# Mutating a minibinder against a bacterial Lcl C-terminal domain-containing protein

The target is a bacterial Lcl C-terminal domain-containing protein.

Target sequence: MKTILLALLCTLGPLSNASAQTCQSDTIVASTPTERFTDHEDGTVTDTGTGLTWKVCSEGQSYNVSGGGCDSAAATYPWQGALQQAAAVNVASFAGQSDWRLPNQKELNSIIERQCIDPAINLEVFPSTPSDSFRTASPYAGSTDSAWLVYFYNGYGFPYGNSYYYFVRLVRGGQ

Starting binder sequence: MLSEEMEKEIYRIMDGLHRAMLKYPNDPTVKEYFRNFTFIYNLVQQNPDITDEEALELMEKYGLDEIVEFLKKEGLID

Predicted structure:
């Protein structure tokens, strides 16, 4: 059984449209099915399950209006820099809105796709998402210089230092 | 439902695997361990009534001992 399941997990290669992503669609129920999201075709999607509206692209990428994808490399930010990036996006009035913000840990967890790894996100909804750690606004009670992150390789949440550089996805609404 | 103690142990192993990925970013065995452990844990979480004993049995059946031995050998967990 142990060897058989390891072989089974090894045979669970990519079942999605991403060549690196691996999804277990036969045994794990999708936690963020595409039909849960309303695509506004302006670089934002609304999650009908939570009422949150997300930027489609990670910060540093550019939404491609004609193709619907995310161009350029995503950028990384220290914790304070992530808050400043949200402020800059609001000054720019992205998608006509000025209330973009860094998500808290619960909000960012809500878009983890538990059926998939590398990255653990619905790539139809959030294309080109880095398979790496994303900042949250949630401070870590165990250290004043740390905040919670979500590792989008597999959805693992962990606290780490605010001076280190991690990716950012912005959200609005739901408060 | 998993106990707080079991969740902390799972977190410890996840943290060790995360550090292994940072140390050996292109090692296919490390990637396989992390992938396997993640899917097994997600499968465990899908069962809201699972006990610690049932979860551990499932994880051990699917390679937990090998992963823990590797992490200890590398000094990535106690």
């Amino acid at each position: 059984m142990k060897t058989i399941l390891l072989a089974l997990l090894c045979t669970l290669g990519p079942l999605s449209n991403a060549s690196a992503q691996t999804c277990q669609s036969d045994t794990i129920v999708a936690s963020t099915p595409t039909e849960r999201f309303t695509d506004h075709e302006d670089g934002t999607v609304t999650d009908t399950g939570t009422g949150l509206t997300w930027k489609v692209c990670s910060e540093g990428q550019s939404y491609n209006v004609s193709g619907g994808g995310c161009d350029s490399a995503a950028a990384t930010y220290p914790w304070q820099g992530a808050l400043q990036q949200a402020a800059a996006v609001n000054v720019a009035s992205f998608a006509g809105q000025s209330d973009w913000r860094l998500p808290n840990q619960k909000e960012l967890n809500s878009i983890i796709e538990r059926q998939c790894i590398d990255p653990a996100i619905n790539l139809e909804v959030f294309p080109s998402t880095p398979s790496d750690s994303f900042r949250t606004a949630s401070p870590y009670a165990g250290s004043t210089d740390s905040a919670w992150l979500v590792y989008f390789y597999n959805g693992y949440g962990f606290p780490y230092g605010n001076s280190y550089y991690y990716f950012v996805r912005l959200v609005r609404g739901g408060q | 439902m998993l106990s707080e103690e079991m969740e902390k142990e799972i977190y410890r192993i996840m943290d060790g695997l995360h550090r292994a990925m940072l140390k050996y970013p292109n090692d296919p065995t490390v990637k396989e361990y992390f992938r396997n452990f993640t899917f097994i844990y997600n499968l465990v979480q899908q069962n809201p009534d699972i006990t610690d004993e049932e979860a551990l049995e499932l994880m051990e059946k699917y390679g937990l001992d090998e992963i823990v031995e590797f992490l200890k050998k590398e000094g990535l967990i106690d």

All structures and outcomes here are computed rather than measured, with each effect judged by comparing predicted interfaces.

## Helix 2 and the target's loops

Step 1, Gln46Lys, appears to impair predicted binding. The binder's Gln46, on helix 2, hydrogen-bonds to the backbone of target Thr27 and Val29, whereas the lysine variant cannot be placed reliably. An amide both donates and accepts hydrogen bonds, so a longer, charged side chain that only donates is probably a poor substitute.

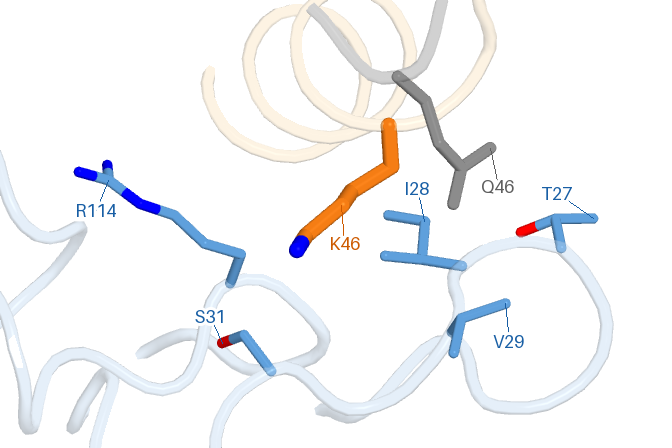
Gln46Lys beside target Thr27, Ile28 and Val29, with the old side chain gray, the new one orange and target residues blue. The close-ups each come from a single predicted structure, whose polar contacts are dashed; the description keeps to bonds found in a majority of the models.

In step 2, the Thr38Asn variant's predicted affinity sinks far below the running best, still the starting design. Binder Thr38 rests against target Ile117 and Asn154 and hydrogen-bonds to the latter. The variant has no dependable pose, but I suspect that asparagine, though still polar, lacks the branched shape and methyl group that suit Ile117.

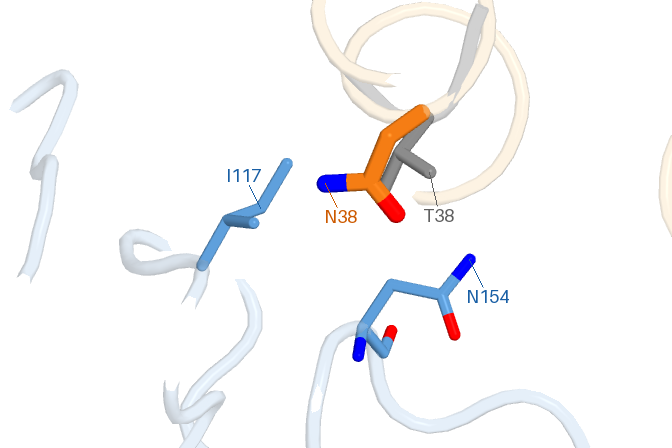
Thr38Asn laid onto the earlier design's pose, with target Ile117 and Asn154.

Given Gln46His in step 3, modelled binding drops sharply. The complex becomes too uncertain to show whether the bonds to target Thr27 and Val29 survive. Histidine can hydrogen-bond, but its rigid ring may not reach the backbone as glutamine does.

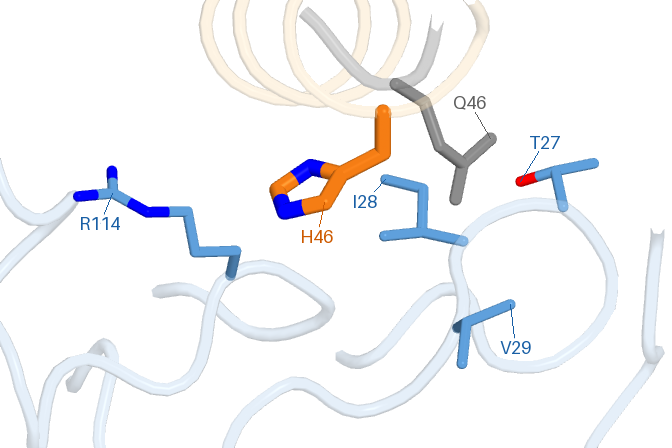
Gln46His with target Thr27, Ile28, Val29 and Arg114.

Step 4, Phe39Pro, appears to impair predicted binding severely. The binder's Phe39 nestles among target Thr22, Gln24, Ile28, Cys116 and Ile117, and the variant finds no convincing placement. Proline removes the aromatic surface and probably distorts helix 2 as well, and this step cannot separate those costs.

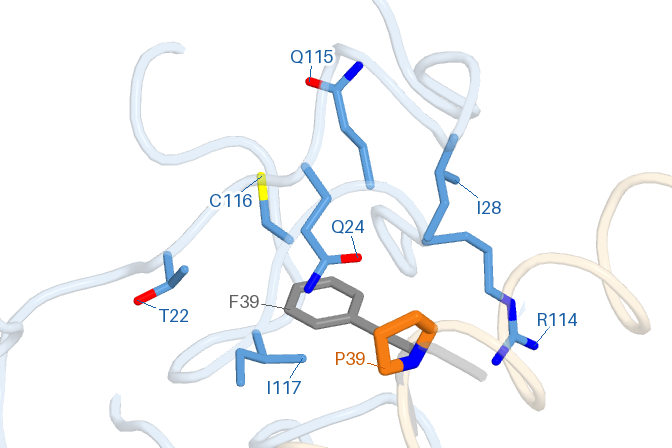
Phe39Pro with target Thr22, Gln24, Ile28, Cys116 and Ile117.

## The target's tyrosine-rich surface

In step 5, the Phe34His variant's computed affinity falls below the running best. Binder Phe34, on helix 2, lies against target Tyr151, Tyr153 and Asn154. Histidine's contacts are uncertain, but a more polar ring may be a poorer partner for those tyrosines.

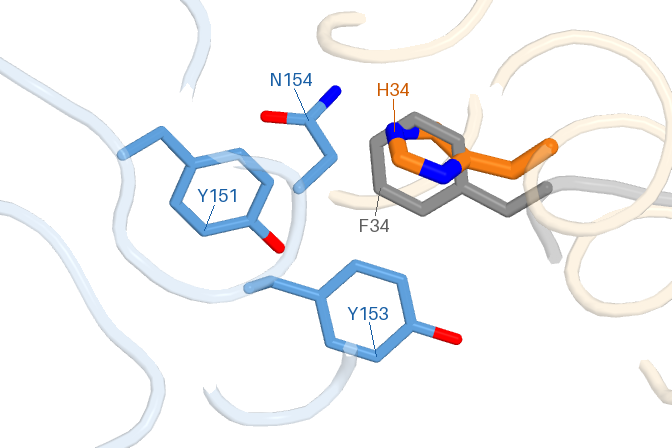
Phe34His with target Tyr151, Tyr153 and Asn154.

With Tyr11Lys in step 6, predicted binding drops steeply. The binder's Tyr11, on helix 1, leans on Tyr156 and Phe158 in a target strand. The variant's position is unresolved, plausibly because a flexible, charged chain cannot replace a flat ring against these aromatics.

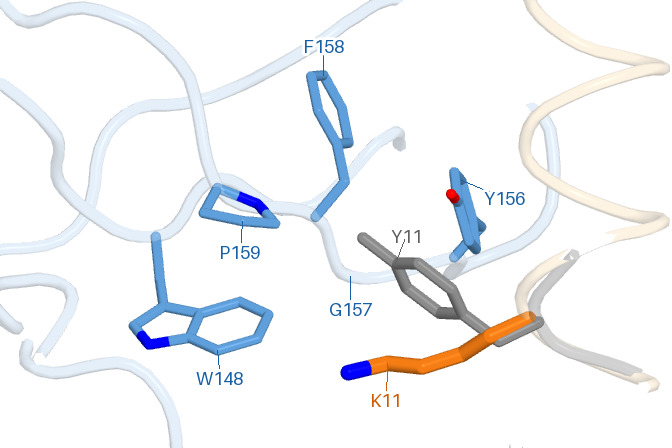
Tyr11Lys laid onto the earlier design's pose, with target Trp148, Tyr156 and Phe158.

Step 7, Phe34Val, appears to improve predicted binding greatly, and the variant becomes the running best. Valine keeps the contacts with target Tyr153 and Asn154 but gives up Tyr151, so the gain does not come from touching more residues. Taken with the histidine result, this suggests that a compact, nonpolar side chain lets the helix settle better than a ring does.

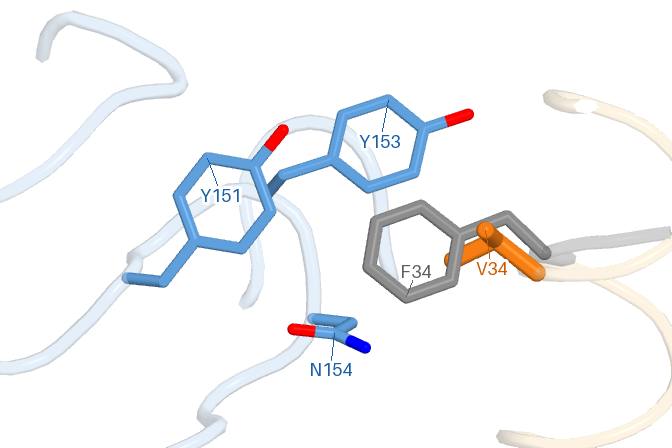
Phe34Val with target Tyr151, Tyr153 and Asn154.

## The edges of the interface

In step 8, the Leu22Gln variant's predicted affinity rises above the running best, and the mutation is kept alongside Val34. Binder Leu22, on helix 1, has no consistent contact with the target, and glutamine only grazes target Tyr151. A polar residue may suit this edge, but so faint a contact does not really explain the gain.

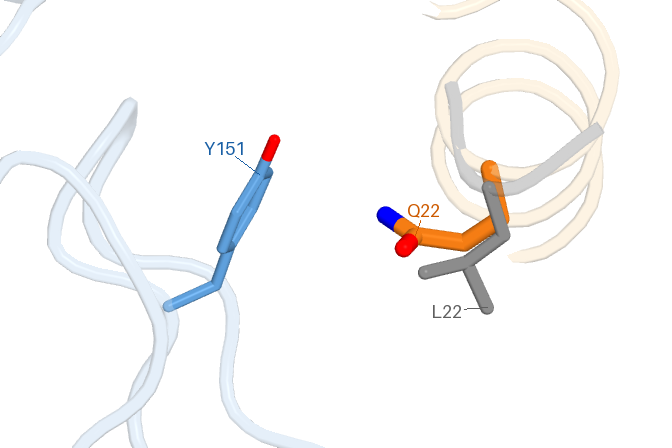
Leu22Gln with target Tyr151.

Given Leu43Phe + Tyr62Ser in step 9, modelled binding rises, and both mutations are carried forward. On helix 2, binder Phe43 merely brushes target Thr27 and Ile28, as leucine did, while position 62 on helix 3 has no lasting target contact before or after. The binder's Gln46 now also presses against target Val29, which hints at an indirect adjustment, but neither mutation can be credited alone.

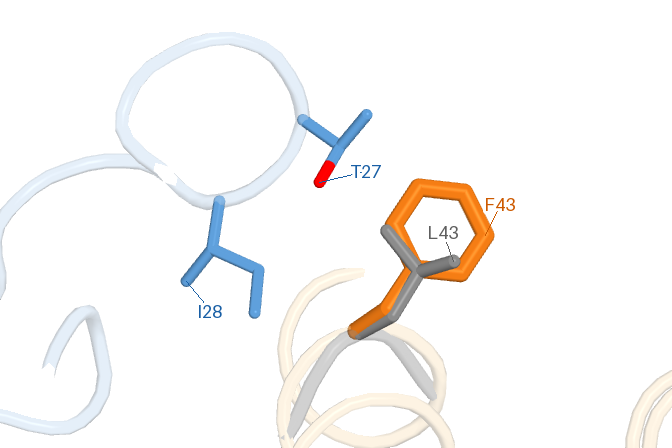
Leu43Phe with target Thr27 and Ile28.

## The binding face of helices 1 and 2

Step 10, Phe39Val, appears to weaken predicted binding greatly. In the running best, the binder's Phe39 spans target Thr22, Cys23, Gln24, Ile28, Cys116 and Ile117, while the valine variant gives no trustworthy complex. Valine is probably too short to bridge these loops, so the swap that helps at position 34 does not transfer here.

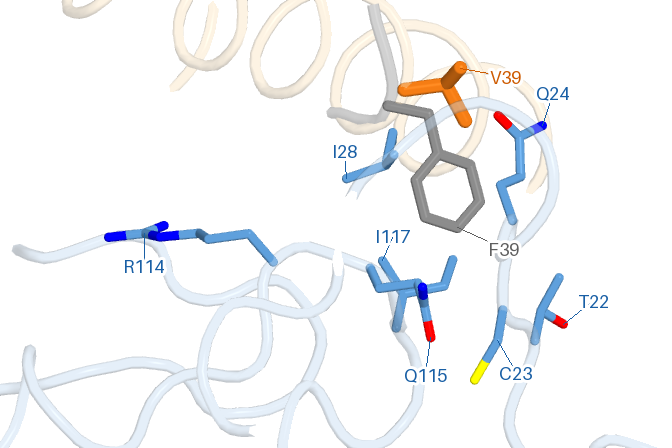
Phe39Val laid onto the earlier design's pose, with target Thr22, Cys23, Gln24, Ile28 and Ile117.

In step 11, the Tyr11Val + Thr38Glu variant's expected affinity sinks far below the running best. Both original residues combine packing with a hydrogen bond, binder Tyr11 at target Tyr156 and binder Thr38 at target Asn154. The new contacts cannot be read with confidence. Losing the ring, putting a charge beside target Ile117, or both could be responsible.

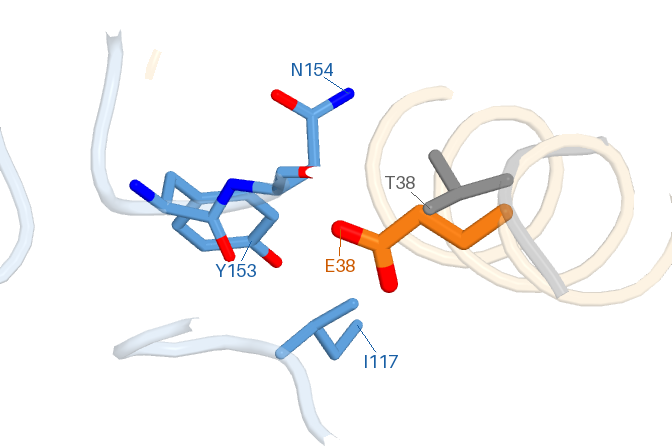
Thr38Glu laid onto the earlier design's pose, with target Ile117, Tyr153 and Asn154.

With Gln46Ala in step 12, computed binding drops heavily. The binder's Gln46 lies against target Ile28 and Val29 and hydrogen-bonds to the Val29 backbone, whereas alanine makes no persistent contact. Since lysine and histidine also lose ground, the site seems to need both glutamine's reach and its amide.

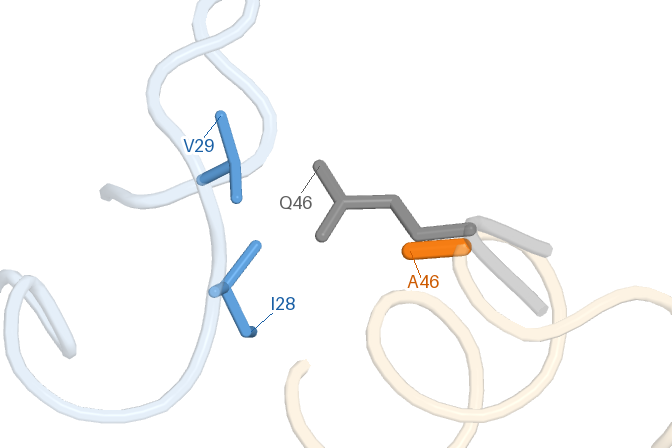
Gln46Ala with target Ile28 and Val29.

Step 13, Met21Leu + Phe39Tyr, appears to impair predicted binding badly. On helix 1, binder Leu21 keeps methionine's contact with target Tyr153 and adds Tyr151. Binder Tyr39 hydrogen-bonds to the backbone of target Thr22 and still meets Gln24, Ile28 and Ile117, but loses the packing against Thr22, Cys23 and Cys116.

Elsewhere, binder Gln22 gains a hydrogen bond to target Tyr151, while binder Val34 and Gln46 stop packing against target Asn154 and Val29, respectively. Accommodating the extra hydroxyl may displace helix 2, though the leucine could also contribute. Either way, new hydrogen bonds do not guarantee a better interface.

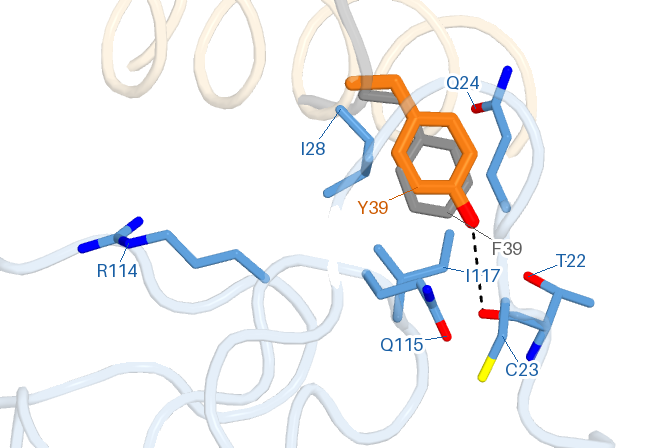
Phe39Tyr with target Thr22, Cys23, Gln24, Ile28 and Ile117.

In step 14, the Arg35Tyr + Gln46Tyr variant's predicted affinity falls far below the running best. Binder Arg35, on helix 2, rests on target Ile117, and binder Gln46 holds the target's Val29 backbone. With the tyrosines, no clear binding arrangement emerges. Earlier steps suggest that losing Gln46 could be enough, so the effect of Arg35Tyr remains unknown.

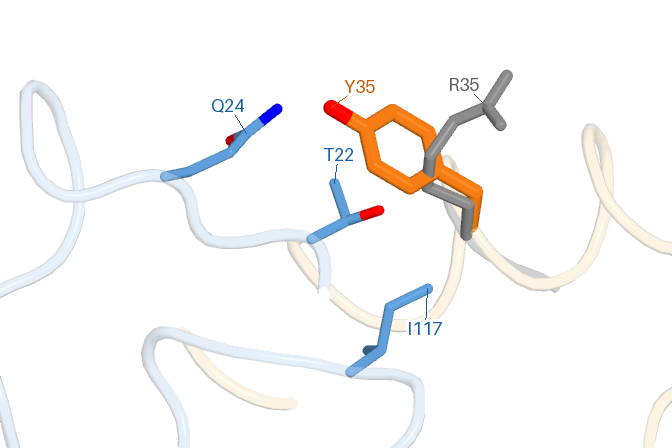
Arg35Tyr laid onto the earlier design's pose, with target Thr22, Gln24 and Ile117.

Given Asn42Leu in step 15, modelled binding drops sharply. The binder's Asn42, on helix 2, sits against target Arg114 and hydrogen-bonds to its backbone. The variant cannot be positioned with any certainty. Leucine is similar in size but nonpolar, so it would probably leave that backbone group without a partner.

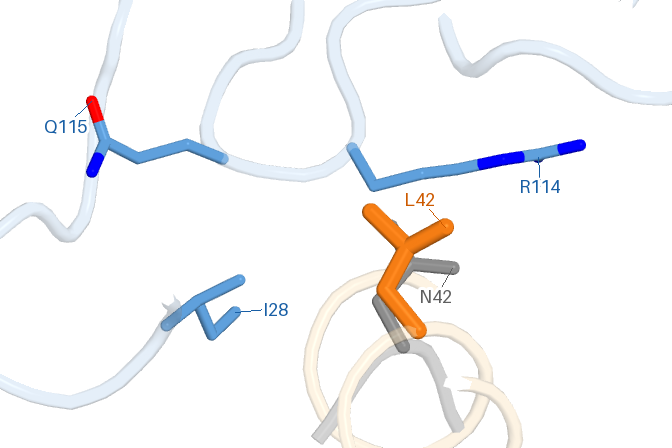
Asn42Leu laid onto the earlier design's pose, with target Ile28, Arg114 and Gln115.

Step 16, Tyr11His + Phe43Ala, appears to leave predicted binding about level, and neither mutation is kept. Binder Tyr11 both contacts and hydrogen-bonds to target Tyr156, while His11 bonds to it through the binder's backbone. Binder Ala43 still skims target Ile28 but no longer Thr27. Histidine may be an adequate ring and Phe43 may be dispensable, although opposing effects could also cancel.

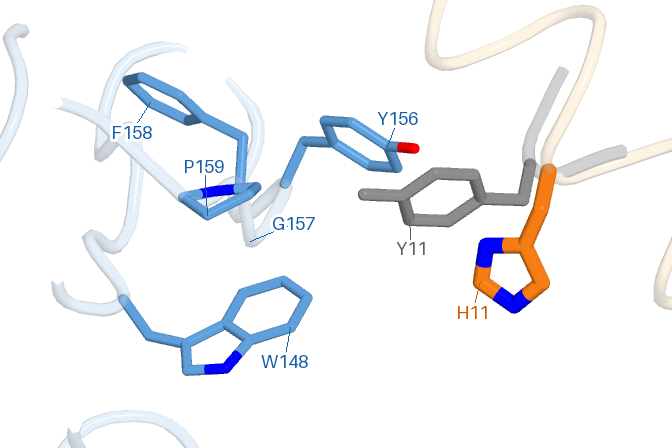
Tyr11His with target Trp148, Tyr156 and Phe158.

## The whole interface

The best design is the one from step 9, carrying Leu22Gln + Phe34Val + Leu43Phe + Tyr62Ser. It is predicted to bind far better than the starting design, and its interface is modelled with confidence.

Final binder sequence: MLSEEMEKEIYRIMDGLHRAMQKYPNDPTVKEYVRNFTFIYNFVQQNPDITDEEALELMEKSGLDEIVEFLKKEGLID

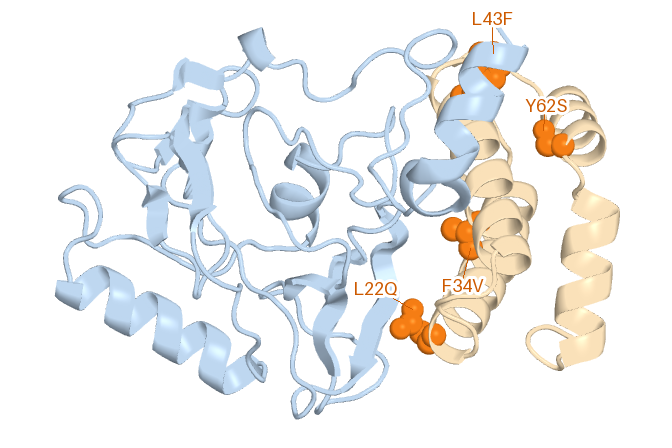
The final complex, with the target pale blue, the binder pale orange and the side chains that differ from the start as orange spheres.

The predictions favor a binder whose helix 2 fits closely against the target's loops. That means phenylalanine at position 39 among target Cys23, Ile28, Cys116 and Ile117, and threonine at 38 against target Ile117 and Asn154. It also means the amides of binder Asn42 and Gln46 bonding to the target backbone at Arg114 and Val29. At binder position 34, a compact valine beside target Tyr153 gives the largest predicted gain.

On helix 1, the predictions favor a ring at position 11 facing target Tyr156, and glutamine over leucine at 22. Binder Met14, Asp15, His18 and Met21 also cover the target's aromatic surface, but none is tested alone, and neither are positions 35, 43 and 62.

In the binder, the predictions argue against lysine at 11, phenylalanine or histidine at 34, asparagine at 38, valine or proline at 39, and giving up the amides at 42 and 46. Glutamate at 38 and tyrosine at 39 are also suspect, though each is seen only alongside another mutation.